# Shaping a nanobody against a sigma-70 protein

Our target was the RNA polymerase subunit sigma-70 from an unclassified Nocardioides, or possibly one domain of it. Sigma factors direct bacterial RNA polymerase to promoters. The site was an almost entirely helical surface, with exposed aromatic side chains set among small polar and acidic ones.

The target sequence: MELGFDEFAAVESTRLFGLARVLCGNEHDAWDLTQDTLARVSARWDRLAHHDNMGAYARTTLANLHKNSRRRRRELLVAEPPDPPATEDQGPPALDAWLDAAMRALPHRQRVAVALTYLEDQPITEVAEILGCGVATAKTHLARGRDALRRAAEAARASETLDRGM

We began from this 122-residue nanobody, numbered sequentially along its chain: QVQLVESGGGVVQAGGSLRLSCAASGSDFRIIAAAWYRQAPGNVRRLVAAIFVGAGVTNYEDSVRGRFTISRDNAENTVSLQMNSLKPEDTAIYYCNVMSVPRGGHQLTGSWGQGTQVTVSS

Predicted starting complex, target first:
């Protein structure tokens, strides 16, 4: 028997939530994004059963929904208007404050490339497929995102040392 | 489809404990993931805890980490939230949210309970 959506969702929901949490910076938005992603995948399951890489499709869907979250989420599946967005500062951050801020500052494709690489250990060819770009372009996004995070980490450490009165 | 009934709320003094329960019923279905949310008056619903059934992985809002435990009883299709060391700030309506799929089908459904009030007094 072919893999059913319920089996796919059971395996992938945790991984998709982890990715969503890194991209969104809070559990509330990450849970909503994960539900929307799985709902989109479920609606197209018959077509996806014809494809080889359902995991990449789900991650592409998640990344696209994240990119469009303020204006276009649920466009294909919505039976009612979306709820108003939650206030960003209501929950505790999922990451250290400096890392969360640095991730928020990355352009979308750099943020996705960094998350797929370091959270999920995805090879660059999968990152390129998920982003819908060539491998060289994906490498550039990853390198730029990595460099930006490195600079943020150095700045955070320098600030911490100064505060402690070196 | 899937109906959710929360129970176990009530009034408790600070430092006390409560156990919330969310019982899922309906046609033959499989729970993929479940969560507890809470909403204080005048505020938006906020995620408190989540559990992903397949991997058994749990996640918690920082303010409840170490005090609250989410768990699932597969035999009874029940998701529970054990709440210890309760604080007045935990006062809210608590809602269960469940992602489920019909057995043998593929349509994901998110369901909400009607809520159960938790009030923590000083």
């Amino acid at each position: 028997m072919e893999l059913g959506f319920d089996e796919f969702a059971a395996v992938e929901s945790t991984r998709l939530f982890g990715l969503a949490r890194v991209l969104c910076g809070n559990e509330h938005d990450a849970w909503d994004l994960t539900q929307d992603t799985l709902a989109r995948v479920s609606a197209r399951w018959d077509r996806l059963a014809h494809h080889d890489n359902m995991g990449a499709y789900a991650r592409t869907t998640l990344a696209n929904l994240h990119k469009n979250s303020r204006r276009r989420r649920r466009e294909l599946l919505v039976a009612e208007p979306p709820d108003p967005p939650a206030t960003e500062d209501q929950g505790p951050p999922a990451l250290d404050a400096w890392l969360d801020a640095a991730m928020r500052a990355l352009p979308h494709r750099q943020r996705v490339a960094v998350a797929l690489t370091y959270l999920e250990d995805q090879p660059i060819t999968e990152v390129a497929e998920i982003l819908g770009c060539g491998v060289a372009t994906a490498k550039t996004h990853l390198a730029r995102g990595r460099d930006a995070l490195r600079r943020a980490a150095e700045a955070a450490r320098a600030s911490e040392t100064l505060d402690r009165g070196m | 489809q899937v109906q959710l009934v929360e129970s176990g709320g009530g009034v408790v003094q600070a430092g006390g404990s409560l156990r919330l329960s969310c019982a899922a019923s309906g046609s033959d279905f499989r729970i993929i993931a479940a969560a507890w949310y809470r909403q204080a008056p005048g505020n938006v619903r906020r995620l408190v805890a989540a559990i992903f059934v397949g991997a058994g992985v749990t996640n918690y809002e920082d303010s409840v980490r170490g005090r609250f435990t989410i768990s699932r009883d597969n035999a009874e299709n029940t998701v529970s939230l054990q709440m210890n060391s309760l604080k007045p700030e935990d006062t809210a309506i608590y809602y269960c949210n469940v992602m489920s799929v019909p057995r043998g089908g593929h349509q994901l459904t998110g369901s909400w309970g009607q809520g159960t009030q938790v009030t923590v007094s000083s």

The structures you will meet were all computed, and every shift in binding was a prediction, not a measurement.

In the starting model, the nanobody's A33, A35, Y37, L47, A50, F52 and M99 gathered around target W31. CDR2 lay along the target's S13, T14 and F17, while CDR3 reached F5, L38 and W45. A script chose the mutations, and each mutant was built on, and compared with, the current lead.

## Around the target's tryptophan

We start with A35→M, in CDR1, where the alanine rested against target W31. This was predicted to be strongly deleterious, and we kept the starting design. No reliable bound arrangement emerged, so there were no new contacts to inspect. Methionine probably needed more room than was available beside the indole ring.

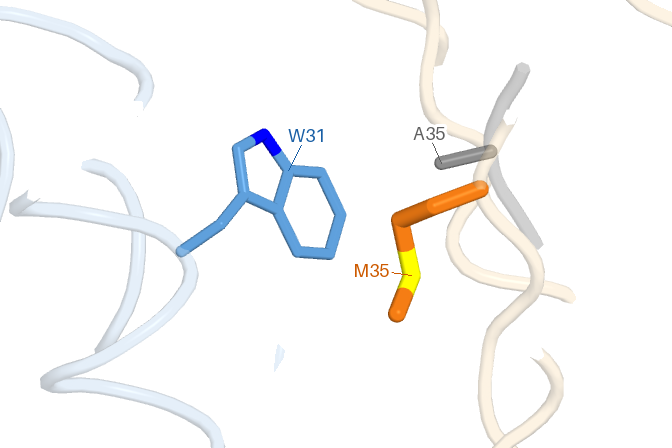
The binder's A35→M beside target W31, with the old side chain in gray, the new one in orange and the target in blue. In every panel, a dashed line is a polar contact in that particular model; some don't hold up in repeat predictions, and the text doesn't count them.

Next came I32→V + M99→L. In CDR1, I32 touched target D6 and A9; in CDR3, M99 touched W31 and Q35. The modelled interaction got weaker, and the pair was dropped. Valine retained only A9, and leucine only Q35. Both replacements had less reach, which may explain the loss, though we cannot divide the blame.

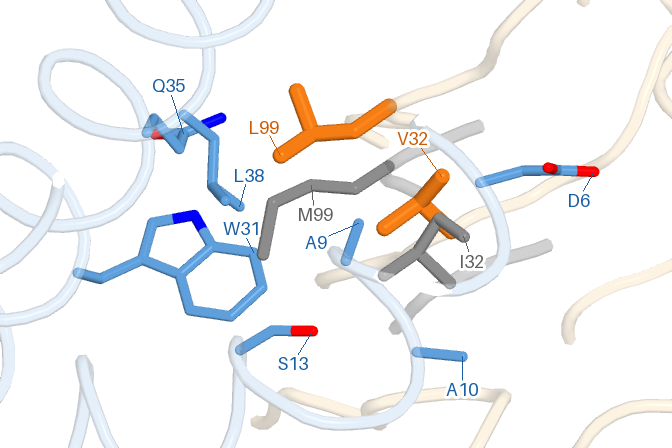
The binder's I32→V + M99→L among target residues including D6, A9, W31 and Q35.

## CDR2 and the helix carrying T14

Now consider G54→A + A55→N. The glycine only grazed target A10, and the alanine leaned on T14. Together, the mutations were predicted to stabilize the complex, and this mutant became the current lead. The new methyl group at 54 settled against A10, and N55 hydrogen-bonded to T14, although the binder's F52 lost touch with T14 and its M99 with W31. Filling a small gap and giving a hydroxyl a polar partner could both have helped.

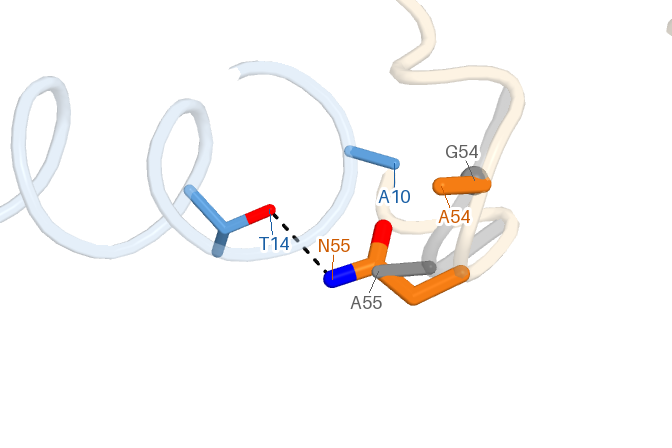
The binder's G54→A + A55→N near target A10 and T14, with the old binder laid onto the new pose.

On that background came N55→D + T58→V + N59→F. N55 had its bond to target T14, T58 had no lasting partner, and N59 lay against F17. The combination was predicted to be neutral, so the lead stood. Aspartate preserved the bond to T14, valine stayed out of contact, and phenylalanine met E27 instead of F17. The binder's M99 also regained W31. Apparently an amide was not the only way to satisfy T14.

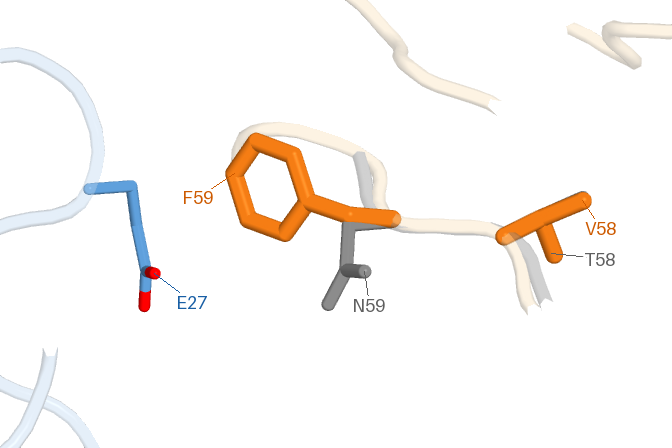
The binder's T58→V + N59→F, with target E27 drawn and the old binder laid onto the new pose.

N55→S + V57→T + Q107→R altered that same hydrogen-bonding residue, along with V57, which skimmed target T14, and Q107 in CDR3, which skimmed S42. The modelled interaction was essentially unchanged, and none of these was adopted. Serine also bonded to T14, threonine sat more snugly against it, and arginine remained peripheral. Elsewhere, the binder's M99 recovered W31, while its D62 came near the like-charged target E27. Small gains and costs may have cancelled.

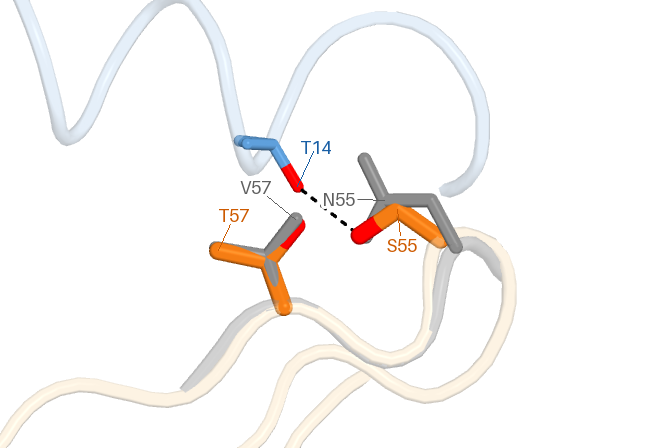
The binder's N55→S + V57→T beside target T14, with the old binder laid onto the new pose.

## CDR3 beside F5

V101→A trimmed a side chain that lay against target F5. This was predicted to be beneficial, and it was carried into the current lead. The alanine itself made no persistent contact. However, the binder's Y37 now met target H28 and its L108 met S42, while its I32 left D6 and A9. Perhaps the smaller residue let the nanobody seat differently, but the contacts alone did not explain the gain.

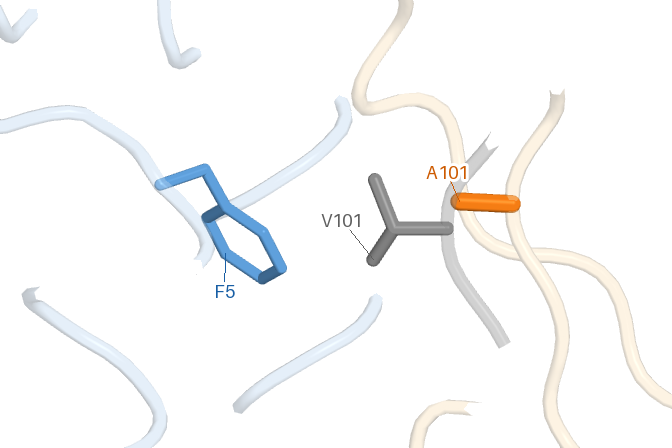
The binder's V101→A next to target F5.

## The central face and its rim

Take A50→V + F52→P + N97→W. A50 touched target W31, F52 spanned S13, F17, W31 and T34, and N97 had no steady partner in this lead. The trio was predicted to destabilize the complex severely and was discarded. The model could not place the nanobody with confidence. Removing a broad aromatic surface, putting proline into CDR2 and adding bulk nearby were all plausible causes.

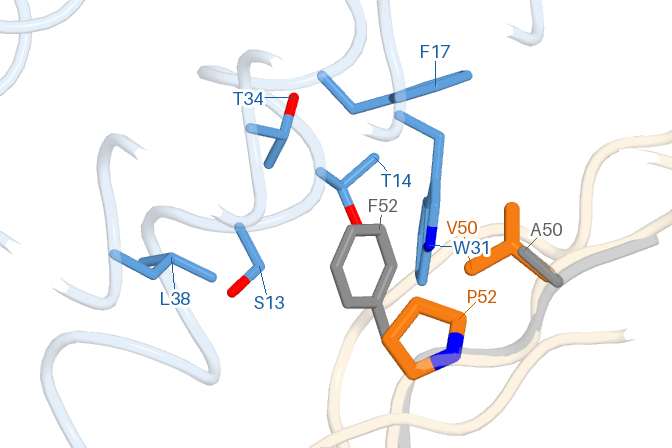
The binder's A50→V + F52→P near target S13, F17, W31 and T34, with the mutant laid onto the earlier design's pose.

With R30→I + Q107→R, we turn to a CDR1 arginine that formed a salt bridge with target D6, and again to the glutamine at the fringe of S42. The modelled interaction got much weaker, so the lead stayed. Isoleucine touched D6 without pairing with its charge, and R107 remained marginal. The binder's M99 gained L38, but its R65 lost a salt bridge to target E27. Losing those charge pairs may have contributed, though neither mutation was tested alone.

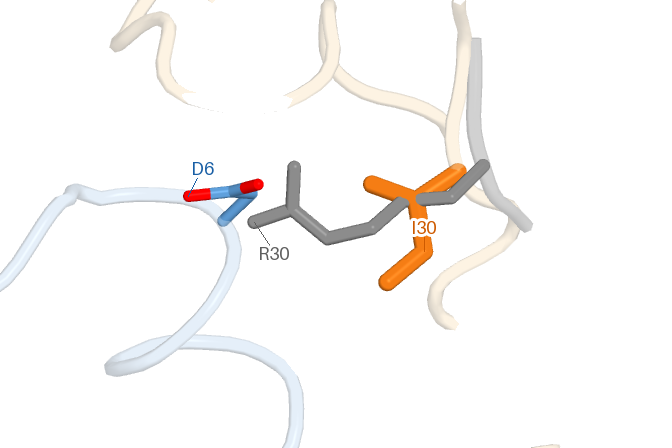
The binder's R30→I beside target D6, with the old binder laid onto the new pose.

## Along CDR2

N55→G removed a side chain that, in the current lead, hydrogen-bonded to target T14 and the backbone of A10. The prediction was strongly deleterious, and asparagine was retained. Glycine held on to nothing, and a new contact between binder R46 and target Q90 evidently did not compensate. Recall that aspartate and serine had both kept the T14 bond in neutral mutants. That suggested a polar partner mattered here, although glycine may also have loosened the loop.

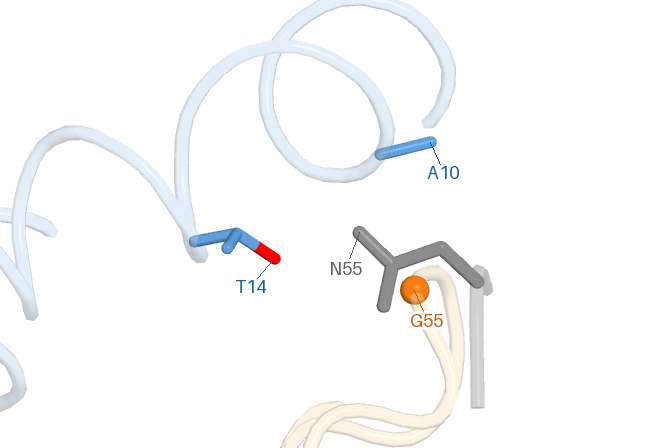
The binder's N55→G near target A10 and T14.

N59→W put a large ring in place of the asparagine lying against target F17. It was predicted to destabilize the complex and was not kept. Tryptophan touched both F17 and E27, but the binder's L47 lost its contact and backbone hydrogen bond with H28, and R65 lost its bridge to E27. Since phenylalanine had been tolerated in combination, the larger ring may have been just enough to displace the neighbouring framework.

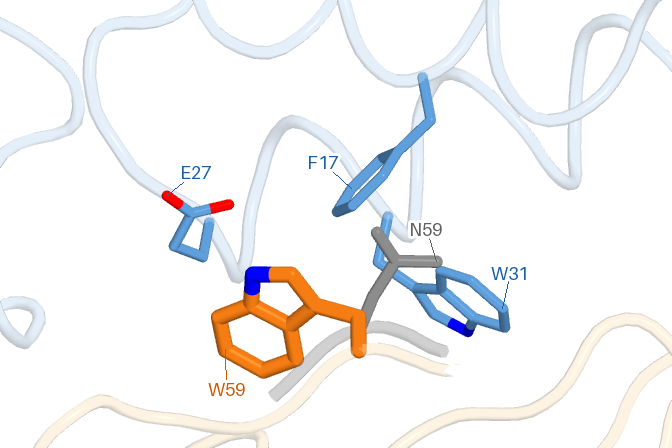
The binder's N59→W with target F17, E27 and W31.

In A50→W + A54→W + Q107→Y, the old residues respectively touched target W31, touched A10 and brushed S42. Here the modelled interaction weakened, leaving the lead in place. W50 reached F17 as well as W31, W54 spread across A9, A10, S13 and L38, and Y107 stayed at the edge. The binder's H106 gained S42, but L47 lost its backbone bond to H28, N59 left F17, and R65 separated from E27. The added surface seemed to come at the expense of the existing fit.

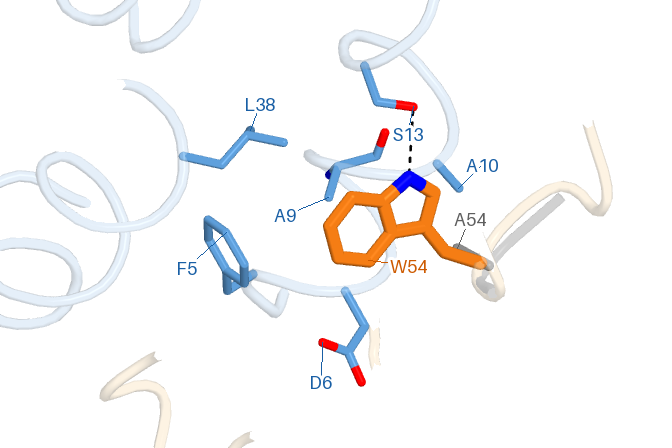
The binder's A54→W near target A9, A10, S13 and L38, with the old binder laid onto the new pose.

F52→L exchanged the ring spanning target S13, F17, W31 and T34 for an aliphatic side chain. A large destabilization was predicted, and phenylalanine stayed. Leucine reached only S13 and W31, and the bridge from binder R65 to target E27 disappeared again. Being hydrophobic was apparently insufficient without the ring's flat breadth.

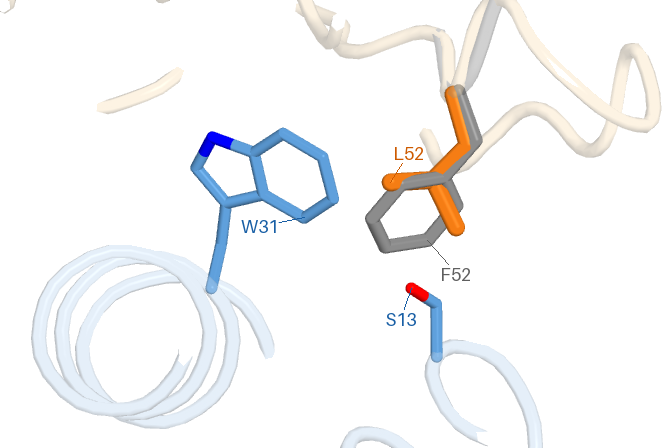
The binder's F52→L beside target S13 and W31, with the old binder laid onto the new pose.

## CDR1 and the surroundings of W31

Then came R30→Y + A35→S + Q107→R, at the residues that salt-bridged to target D6, rested on W31 and skirted S42. The modelled interaction got stronger, and all three entered the current lead. Tyrosine lay against D6, serine both touched and hydrogen-bonded to W31, and arginine only brushed S42 and A43. The binder's I32, Y37 and F52 picked up A9, W31 and T14 respectively, while F52 gave up T34 and L108 its close contact with S42.

Serine plausibly added a bond while staying small enough for a position where methionine had fared badly, but no mutant isolated it. Notice, too, that the D6 salt bridge was dispensable in this combination, so its loss may not fully explain the isoleucine result.

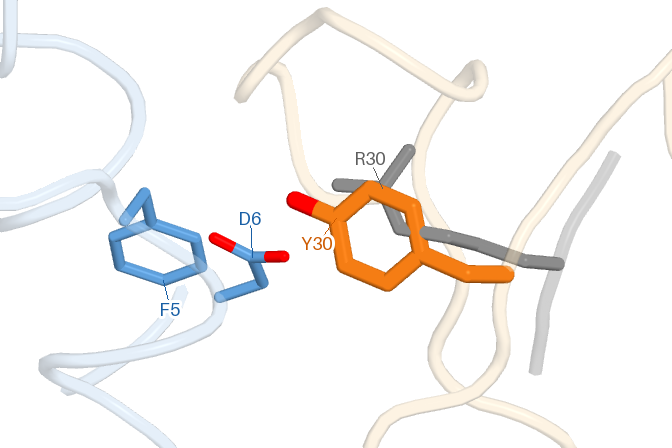
The binder's R30→Y near target F5 and D6.

A50→T enlarged another alanine facing target W31. This was predicted to be highly deleterious, and the lead was unchanged. Threonine still touched W31, but the binder's S35 lost its hydrogen bond to that residue, and Y37 lost contact with both H28 and W31. A branch so close to the backbone may have nudged the indole away from its other partners.

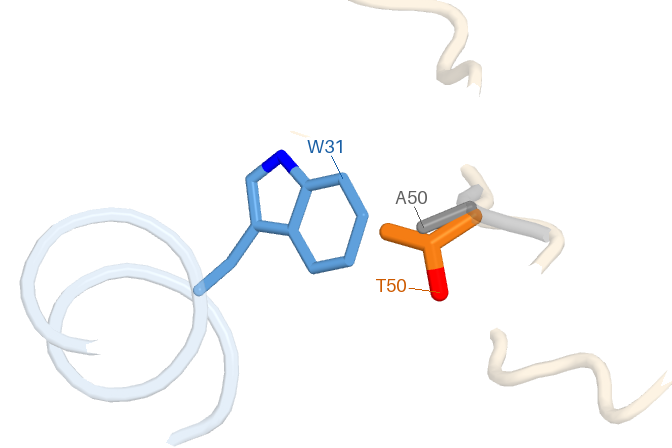
The binder's A50→T against target W31.

F52→Y added a hydroxyl to the ring that now contacted target S13, T14, F17 and W31. The modelled interaction became far weaker, so the mutation was rejected. No dependable pose was found. Most likely, the hydroxyl lacked either space or a partner in this enclosed spot.

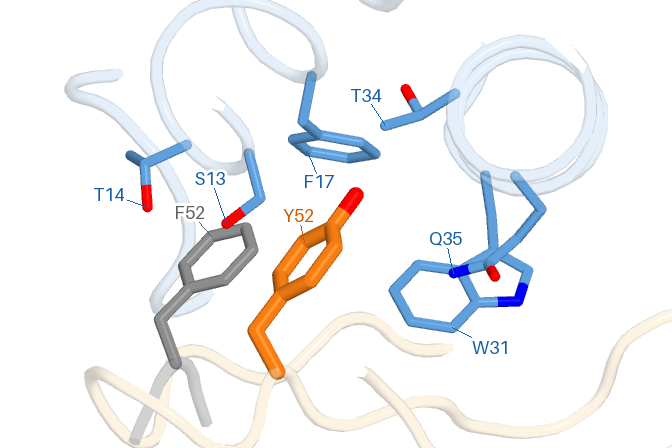
The binder's F52→Y among target residues including S13, T14, F17 and W31.

## What this surface asks of a binder

The best design overall carried R30→Y + A35→S + G54→A + A55→N + V101→A + Q107→R. It had a confidently modelled interface and was predicted to bind far more strongly than the start.

Its sequence: QVQLVESGGGVVQAGGSLRLSCAASGSDFYIIAASWYRQAPGNVRRLVAAIFVANGVTNYEDSVRGRFTISRDNAENTVSLQMNSLKPEDTAIYYCNVMSAPRGGHRLTGSWGQGTQVTVSS

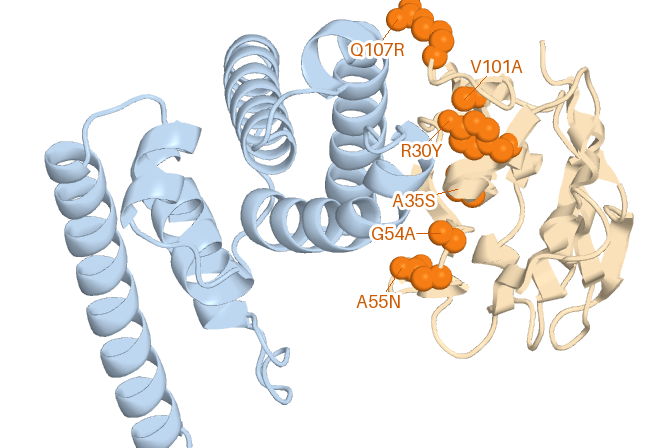
The final complex, with the target in pale blue, the binder in pale orange and side chains differing from the start as orange spheres.

The predictions favored a close fit around target W31: serine or alanine at binder position 35, alanine at 50, and phenylalanine at 52, bridging to S13, T14 and F17. Along that helix, they favored alanine at 54 against A10, together with a small hydrogen-bonding side chain at 55 for T14.

On either side, the favored design kept framework Y37, L47 and R65 engaged with the target's E27 and H28 patch, and CDR3's H106 and L108 over F5, L38 and W45. Alanine was preferred to valine at 101. Tyrosine at 30 and arginine at 107 were supported only as part of a combination.

The predictions argued against methionine at 35, larger residues at 50, leucine or tyrosine at 52, glycine at 55 and tryptophan at 59. Above all, they disfavored added bulk that disturbed the contacts its neighbours already made.